Designing a small helical binder for the endoribonuclease YbeY

This site on YbeY poses a problem of mixed chemistry. Nonpolar patches, which need covering, lie beside charged side chains and exposed backbone groups, which need polar partners if they are to give up their water. A binder has to satisfy both while holding its own fold.

The target sequence is: MKVLIQNRQKPTKLNLQKIKRDSAALLRLLGLKDAELSLLLVDDGRMKELNHKYRGIDRATDVLSFPQIQNKIQDTRFRIQDKKNRASCIVHRASLASLVLGDVVINLQAVKRQAPEHGLSFNEELRWLLVHGVLHLIGYDHERSKYAERKMRSKEKELRGYLGRSKN

The starting design, a 72-residue minibinder, is: SYEELLFVIANQPPEVQELFLQNLKKLGVSDSDIEILRKLFKEFTDNAKDPEKQDQILQKIVKKIEEIAKKL

Co-folded model of the target and the binder:
Amino acid sequence: MKVLIQNRQKPTKLNLQKIKRDSAALLRLLGLKDAELSLLLVDDGRMKELNHKYRGIDRATDVLSFPQIQNKIQDTRFRIQDKKNRASCIVHRASLASLVLGDVVINLQAVKRQAPEHGLSFNEELRWLLVHGVLHLIGYDHERSKYAERKMRSKEKELRGYLGRSKN
Amino acid sequence: SYEELLFVIANQPPEVQELFLQNLKKLGVSDSDIEILRKLFKEFTDNAKDPEKQDQILQKIVKKIEEIAKKL
Repeated sequence: MKVLIQNRQKPTKLNLQKIKRDSAALLRLLGLKDAELSLLLVDDGRMKELNHKYRGIDRATDVLSFPQIQNKIQDTRFRIQDKKNRASCIVHRASLASLVLGDVVINLQAVKRQAPEHGLSFNEELRWLLVHGVLHLIGYDHERSKYAERKMRSKEKELRGYLGRSKN
Repeated sequence: SYEELLFVIANQPPEVQELFLQNLKKLGVSDSDIEILRKLFKEFTDNAKDPEKQDQILQKIVKKIEEIAKKL
């Protein structure tokens, strides 16, 4: 897996290594261990520009996701040796081409404001937005139906719970 | 899980779905099974406004993959 982080803000000090580790752990939990994720960390000003340009909304938000999934075919010779896990094996082998998932953009000034409102630390809020952004990137949605909302919220709780337990 | 990976692939453009299908063919999956999967992925894409229907279609994809795996 490949997690590319661009820090395009100055006001917030960050542990970029922890953010990278959390992102990598998240991709493994989703079965996306061979995927590429781009993470862009911004302030309110930059987020307002992006939200205006891509959504036509003239205000900052907390997270944006830009899907750009690409798949490259790799020539792999493959023998299935574990009959119990054959379905998992063929799906993972057929998906071994590098998946570029796209970009998640996180507004760190929004993280600072929202964390106390939620009773969370800065890192807990940031992790929540990371999970939320990645789930949107791969096709989860919370706006189209109550079914989709429940599905996404349930998955968020699961992933946040696991990542919370991975406190170094 | 591979079900979540199938969900990711099903949410991709047809060009990416086709790359996945070609990789399955390289693993020995028959042309008739590939065509069934192609139709299921298209049905998934065509129901983008109905997430509950999409999940039903995803389960058909999962079940078809399990059937294919038994043949290999």

At the outset, the binder gathers nonpolar side chains around a target helix bearing Ala87, Ile90, Val91 and Ala94, and sets acidic ones against the target's Lys151 and Lys155. Every structure and change in binding described here is computed, and none is measured. Edits always refer to the binder, and each variant is made from and compared with the best design so far.

How would you describe the impact of E52D and A69R on binding? Negative, the prediction says. Beforehand, the binder's Glu52 rests against the target's Tyr147, and its Ala69 sits by the target's Arg86 and Ala87. The variant cannot be placed reliably, so its contacts are unknown. A long, positive side chain beside Arg86 could bring crowding and repulsion, though the shorter acid at 52 may also matter. The starting design stays.

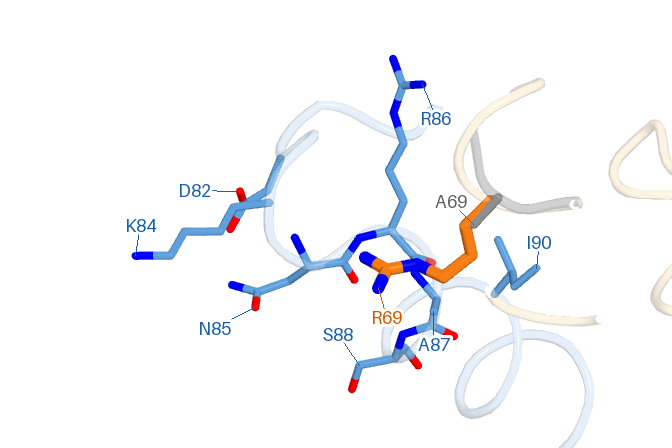
A69R near the target's Arg86 and Ala87, with the variant laid onto the earlier design's pose, the old side chain gray, the new one orange and target residues blue. Throughout, dashed lines are the polar contacts of just the one model drawn; some don't hold up in repeat predictions, and the text doesn't count them.

Estimate whether E4D with V8Y improves, impairs or maintains binding. It is predicted to improve it. In the binder's first helix, Asp4 keeps the salt bridge that glutamate made to the target's Lys155 and adds contact with Leu30. Val8 touched the target's Leu32 and Ile138, whereas Tyr8 reaches Leu99, Leu101 and Ile138 and hydrogen-bonds to Asn71. A ring with a polar tip seems suited to this nonpolar patch with a polar edge, but the credit cannot be divided. Both edits are carried forward.

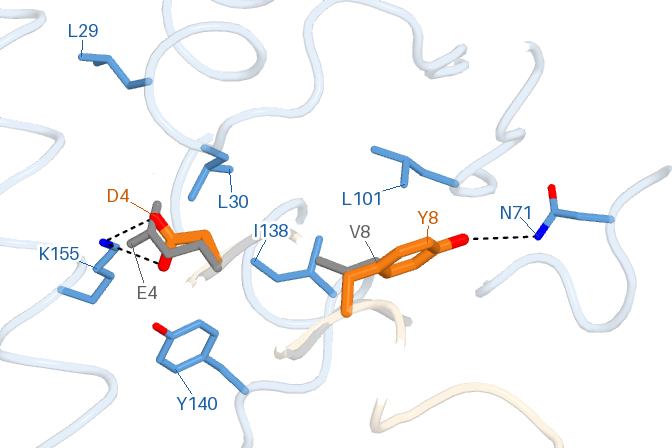
V8Y and E4D with the target's Leu30, Asn71, Leu101, Ile138 and Lys155.

True or false: L5I with E52G strengthens binding. False; predicted binding is far weaker, and the model finds no dependable arrangement for the complex. The binder's Leu5 had lain against the target's Val91, His92 and Ser95, and Glu52 against Tyr147. Isoleucine branches close to the backbone and may fit poorly, while glycine removes a side chain and tends to loosen a helix. Neither edit is kept.

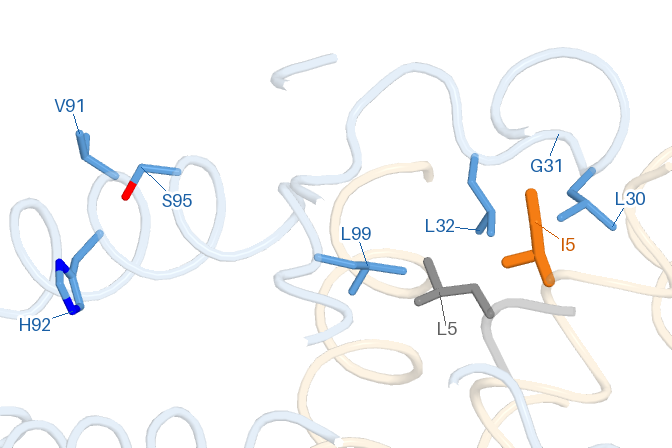
L5I beside the target's Val91, His92 and Ser95.

Briefly: N11Y plus L24A, and binding? Expected to impair it. Tyr11 meets only the target's Gly139, as asparagine did, so the larger ring finds no new partner. In the binder's second helix, Ala24 scarcely reaches the target's Ala94, which leucine covered. That lost nonpolar contact may contribute, and the pair is dropped.

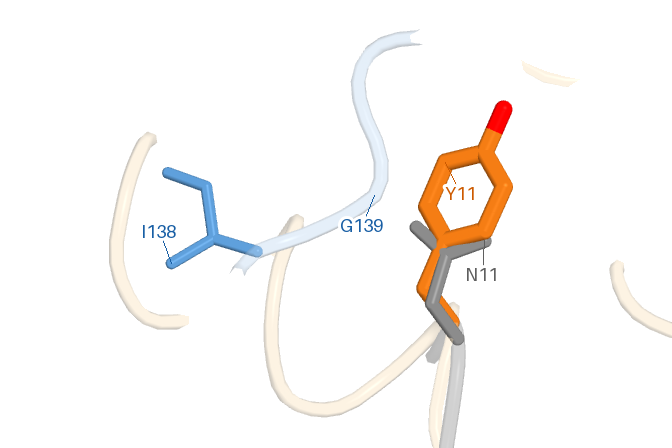
N11Y near the target's Ile138 and Gly139.

What impact does L72M have on binding? Negligible, by the prediction. At the binder's C-terminus, methionine lies against the target's Ile90 just as leucine did, and a backbone hydrogen bond to Arg86 appears without evident benefit. Either flexible or branched nonpolar side chains seem to serve here. Leu72 stays.

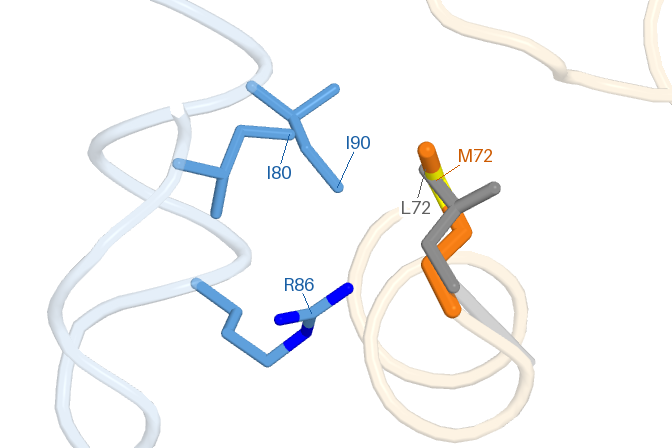
L72M with the target's Ile80, Arg86 and Ile90.

Would F7G with L19M improve, impair or maintain binding? The model expects a large impairment and gives no trustworthy placement. The binder's Phe7 had covered the target's Gly139 and Tyr140, while Leu19 touched Ile73 and Leu96. Losing an aromatic ring and putting glycine into a helix is the more drastic change, so F7G is the likelier cause, although it is not tested alone. Both edits are discarded.

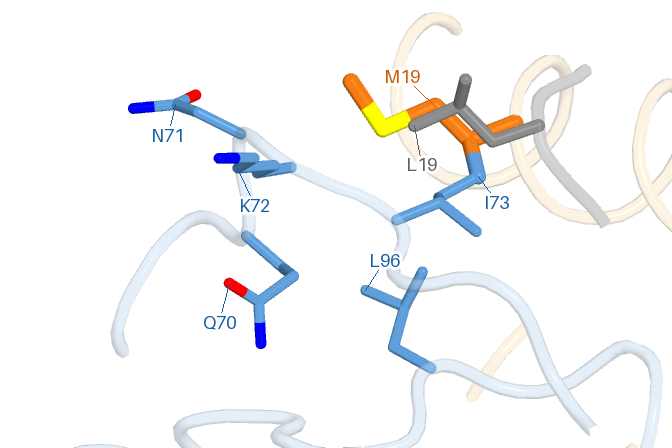
L19M near the target's Ile73 and Leu96.

True or false: L24I with E52M strengthens binding. False; computed binding is essentially unchanged. Ile24 keeps leucine's contact with the target's Ala94 and also reaches Ile90. Met52 leans on the target's Tyr147 as glutamate did, which suggests that this contact relies on the length of the side chain more than on its charge. The best design so far is unchanged.

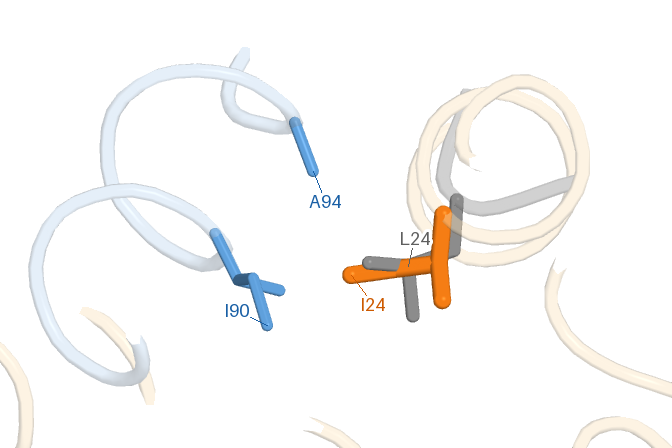
L24I against the target's Ile90 and Ala94.

In short, what do K26N and E52P do to binding? They are predicted to weaken it. Lys26, in the binder's second helix, forms a salt bridge with the target's Asp75; the shorter, neutral asparagine loses it and only grazes Thr76. Pro52 still touches the target's Tyr147, but proline constrains the backbone and may carry its own cost. Neither is adopted.

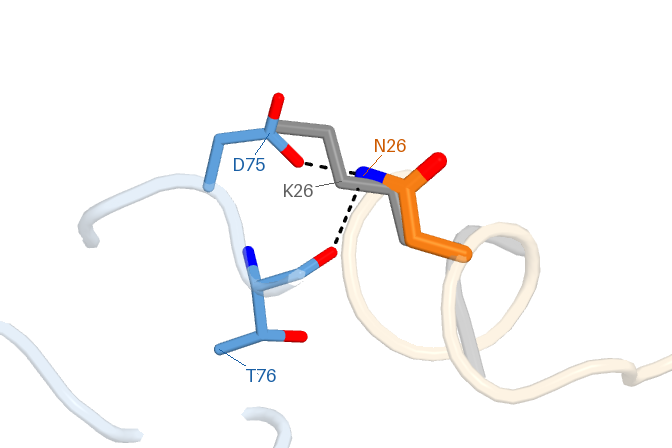
K26N near the target's Asp75 and Thr76.

How would you describe the impact of L19K and L27N on binding? Strongly positive, in the model. Lys19 retains leucine's contact with the target's Ile73 but gives up Leu96. Leu27 had touched the target's Ile90, Arg93 and Ala94, while Asn27 merely brushes Thr76. These contacts do not explain so large a gain. Polar side chains may simply be better neighbors for the largely polar target loop around Asp75 and Thr76. Both edits join the best design so far.

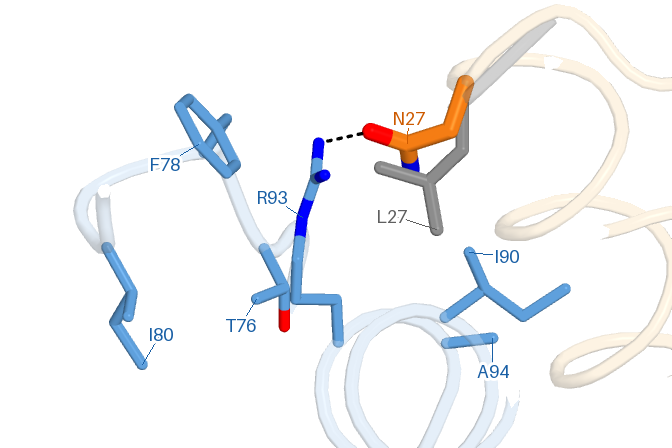
L27N among the target's Thr76, Ile90, Arg93 and Ala94.

Estimate whether Y2W improves, impairs or maintains binding. The prediction is an improvement. Near the start of the binder's first helix, tryptophan lies on the same target residues as tyrosine: Ala87, Ser88 and Val91. Its broader ring probably covers these small side chains more fully. Farther away, the binder's Asn27 gains a hydrogen bond to the backbone of the target's Thr76. Trp2 is carried forward.

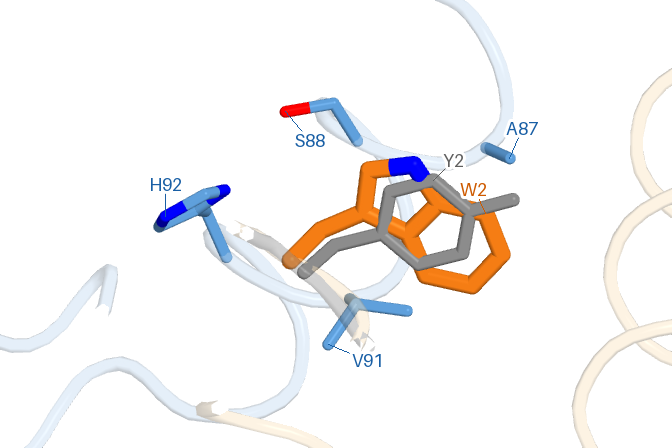
Y2W over the target's Ala87, Ser88 and Val91.

True or false: K26R strengthens binding. False; the modelled binding stays about the same. Arginine preserves both the salt bridge to the target's Asp75 and the backbone hydrogen bond with Arg77, and it lies more closely along Asp75. Either long, positive side chain appears adequate, and Lys26 remains.

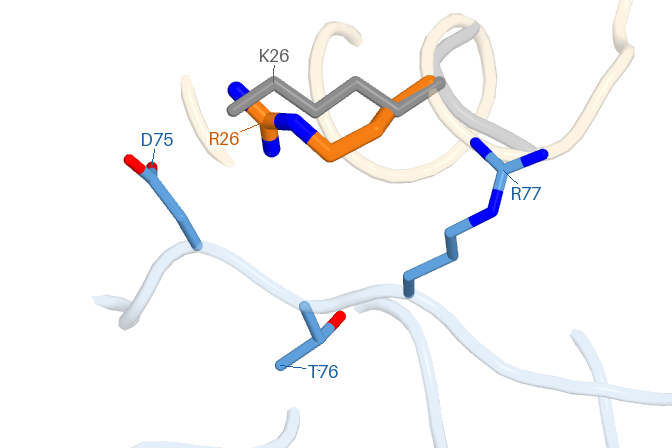
K26R with the target's Asp75, Thr76 and Arg77.

Briefly: D4Y and binding? A large predicted loss. Tyrosine touches more of the target than aspartate did, spreading over Leu30, Ile138, Tyr140 and Lys155, but it cannot form the salt bridge to Lys155. The backbone hydrogen bond between the binder's Leu5 and the target's Leu30 also disappears, perhaps because the bulky ring displaces the helix. The extra contact does not compensate, so Asp4 stays.

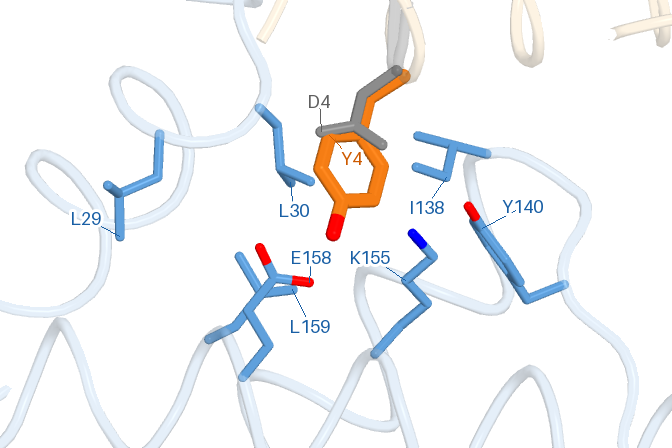
D4Y among the target's Leu30, Ile138, Tyr140 and Lys155.

What is the impact of N11A and K26H on binding? Negative, as computed. The binder's Asn11 was only at the fringe of the target's Ile138 and Gly139, so alanine gives up little contact. His26 keeps the backbone hydrogen bond with the target's Arg77 but loses the salt bridge to Asp75. Together with the asparagine and arginine variants, this points to a preference for positive charge at 26, though a cost from Ala11 cannot be excluded. The pair is set aside.

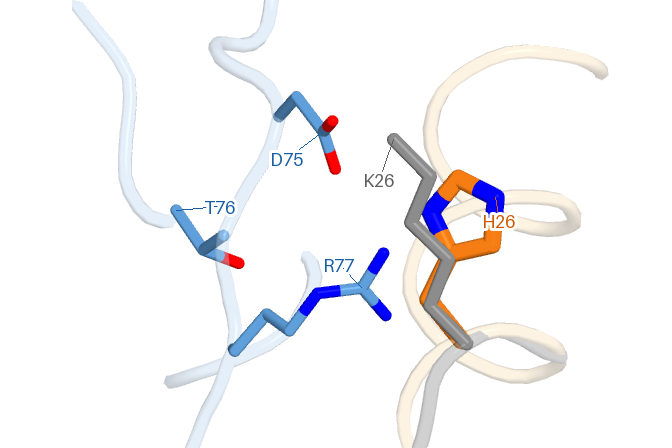
K26H beside the target's Asp75 and Arg77.

Do S1M and W2Y improve, impair or maintain binding? They are expected to impair it. The binder's Ser1 made a backbone-to-backbone hydrogen bond with the target's Leu29; Met1 loses it and only skims the nearby surface. The backbone bond from the binder's Leu5 to the target's Leu30 goes too. Tyr2 still meets the target's Ala87, Ser88 and Val91, but it reverses an edit that helped on its own. Ser1 and Trp2 are retained.

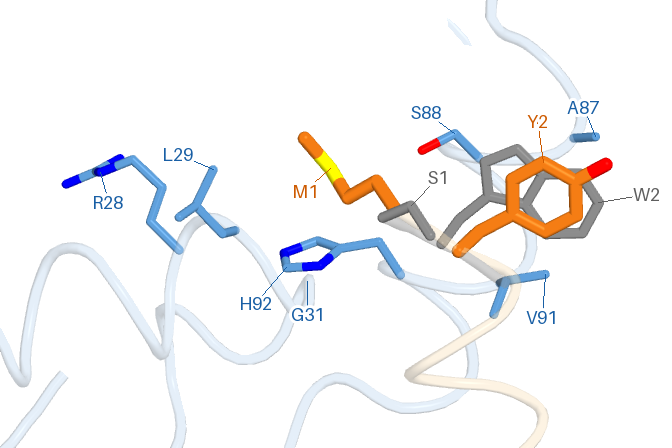
W2Y and S1M near the target's Leu29, Ala87, Ser88 and Val91.

True or false: I65S with A69S strengthens binding. False; binding is predicted to weaken. Both positions lie in the binder's last helix and touched the target's Ala87, with Ala69 also meeting Arg86. Ser65 makes only glancing contact, while Ser69 moves to the target's Cys89 and hydrogen-bonds to the backbone of Ile90. The binder's Trp2 also leaves its usual patch for the target's His92. The serines seem to unsettle the nonpolar fit around this target helix, and neither is kept.

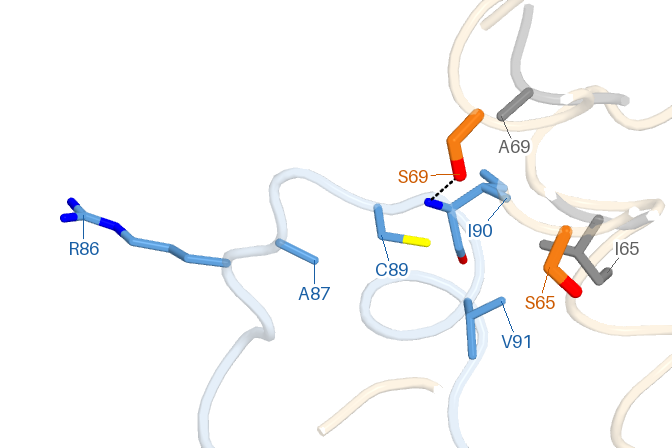
A69S and I65S along the target's Arg86, Ala87, Cys89, Ile90 and Val91.

In brief, what do D4E and L72Q do to binding? They impair it greatly, according to the model. Glu4 keeps the salt bridge to the target's Lys155 and adds a hydrogen bond to Tyr140, yet the backbone bond between the binder's Leu5 and the target's Leu30 is lost, as it was with Tyr4. Charge alone may not suffice at 4, where a short side chain seems to help. Gln72, meanwhile, still touches the target's Ile80 but loses Ile90 and the backbone bond with Arg86. Either edit could be responsible, and both are rejected.

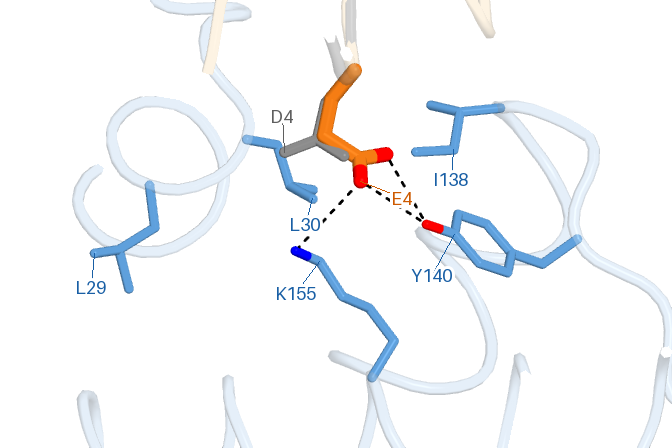
D4E with the target's Leu30, Tyr140 and Lys155.

How would you describe the impact of F20A and D55N on binding? Strongly negative, by the prediction. The binder's Phe20 spanned the target's Val91, Ala94 and Ser95, and alanine reaches only Ala94. In the binder's last helix, Asn55 still hydrogen-bonds to the target's Tyr147, but the salt bridge to Lys151 becomes a neutral hydrogen bond. The binder's Asn23 and Asn27 also lose their bonds to the target's Thr76. Nonpolar cover and a charge pair vanish together, so their shares are unknown. Neither edit is taken up.

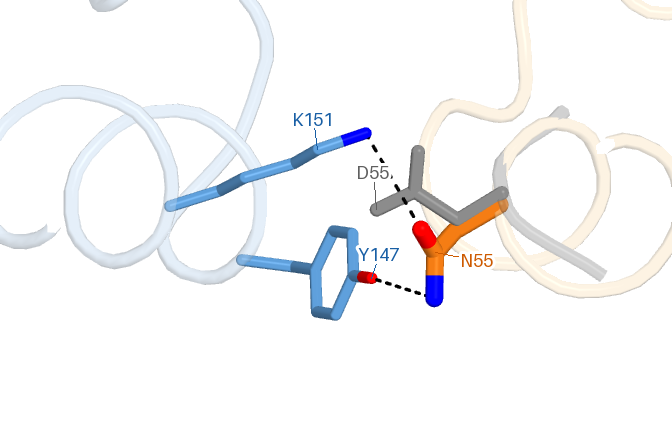
D55N facing the target's Tyr147 and Lys151.

Estimate whether L6N with F7Q improves, impairs or maintains binding. Predicted binding falls sharply, and the position of the binder becomes uncertain. Its Leu6 had hardly touched the target's Val91, whereas Phe7 covered Gly139 and Tyr140. Both variants lacking Phe7 lose a reliable placement, which suggests that the ring matters, although Leu6 might also support the binder's own fold. Both residues stay as they were.

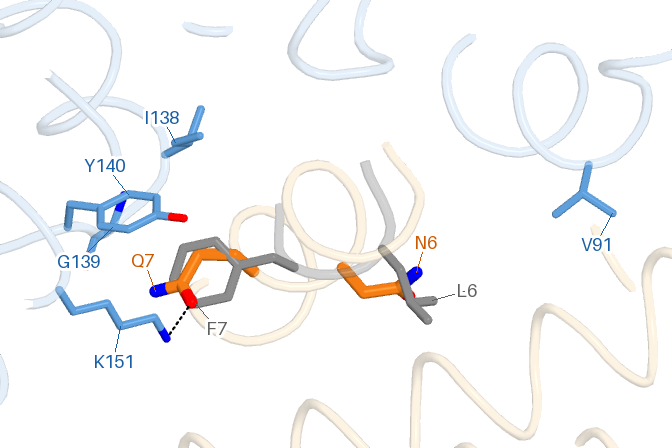
F7Q and L6N near the target's Val91, Gly139 and Tyr140.

True or false: L5R with Q12L strengthens binding. True, predicted binding improves. Arg5 keeps leucine's contacts with the target's Val91 and His92 and its backbone bond to Leu30. It adds a salt bridge to the target's Asp34 and hydrogen bonds to Ser95 and the backbone of Gly31. Unlike isoleucine, arginine offers an unbranched stem for the nonpolar surface and a charged tip for the polar groups beyond. Leu12 gives up glutamine's hydrogen bond to the target's Asn71, so Arg5 is the more plausible source of the gain. Both edits are carried forward.

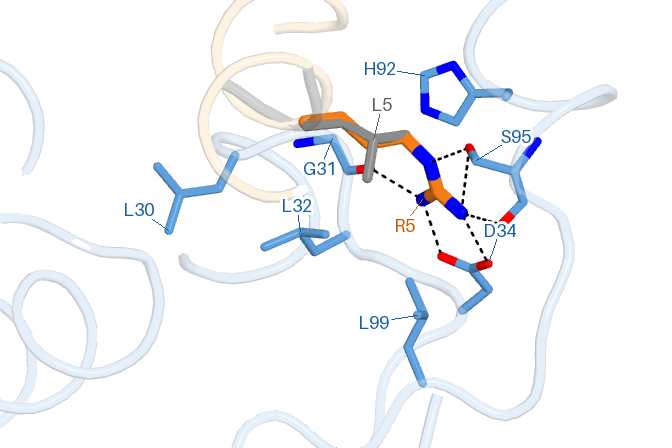
L5R with the target's Leu30, Gly31, Asp34, His92 and Ser95.

That variant is the best design overall. It carries Y2W, E4D, L5R, V8Y, Q12L, L19K and L27N, has a confidently modelled interface, and is predicted to bind far better than the starting design.

Its sequence is: SWEDRLFYIANLPPEVQEKFLQNLKKNGVSDSDIEILRKLFKEFTDNAKDPEKQDQILQKIVKKIEEIAKKL

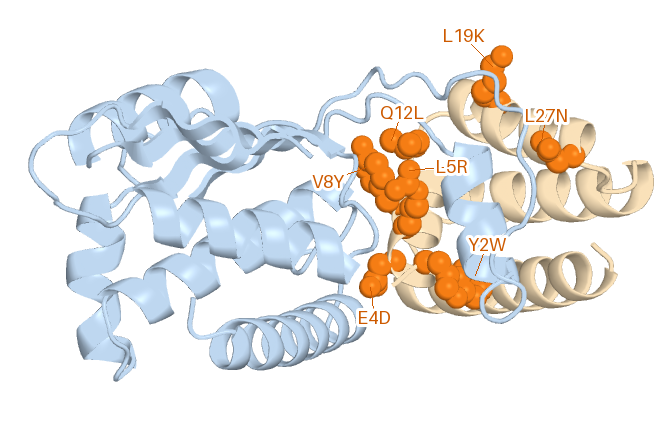
The whole final complex, with the target pale blue, the binder pale orange and the side chains that differ from the start as orange spheres.

For this target, the predictions favor aromatic cover on the nonpolar patches: binder Trp2 and Phe20 over the target helix around Val91, Phe7 over the target's Gly139 and Tyr140, and Tyr8 between the target's leucines, Ile138 and Asn71. They also favor nonpolar side chains at binder positions 24, 65, 69 and 72, along that same helix and its surroundings. Many of these preferences rest on paired edits and are correspondingly tentative.

Around these patches, the predictions favor matched charges: a short acid at binder position 4 for the target's Lys155, an acid at 55 for Lys151, arginine at 5 for Asp34, and lysine or arginine at 26 for Asp75. The target loop from Ile73 to Phe78 appears to suit polar partners. In the final model, the binder's Lys19 also pairs with Asp75, and its Asn23 and Asn27 hydrogen-bond to the loop's backbone.

The predictions weigh against bulk at binder position 4, loss of positive charge at 26, glycine in the contacting helices, and small or polar replacements for the aromatic rings. They favor preserving the backbone hydrogen bonds to the target's Leu29 and Leu30, and they show little reward for extra contact that comes at the expense of a well-placed polar interaction.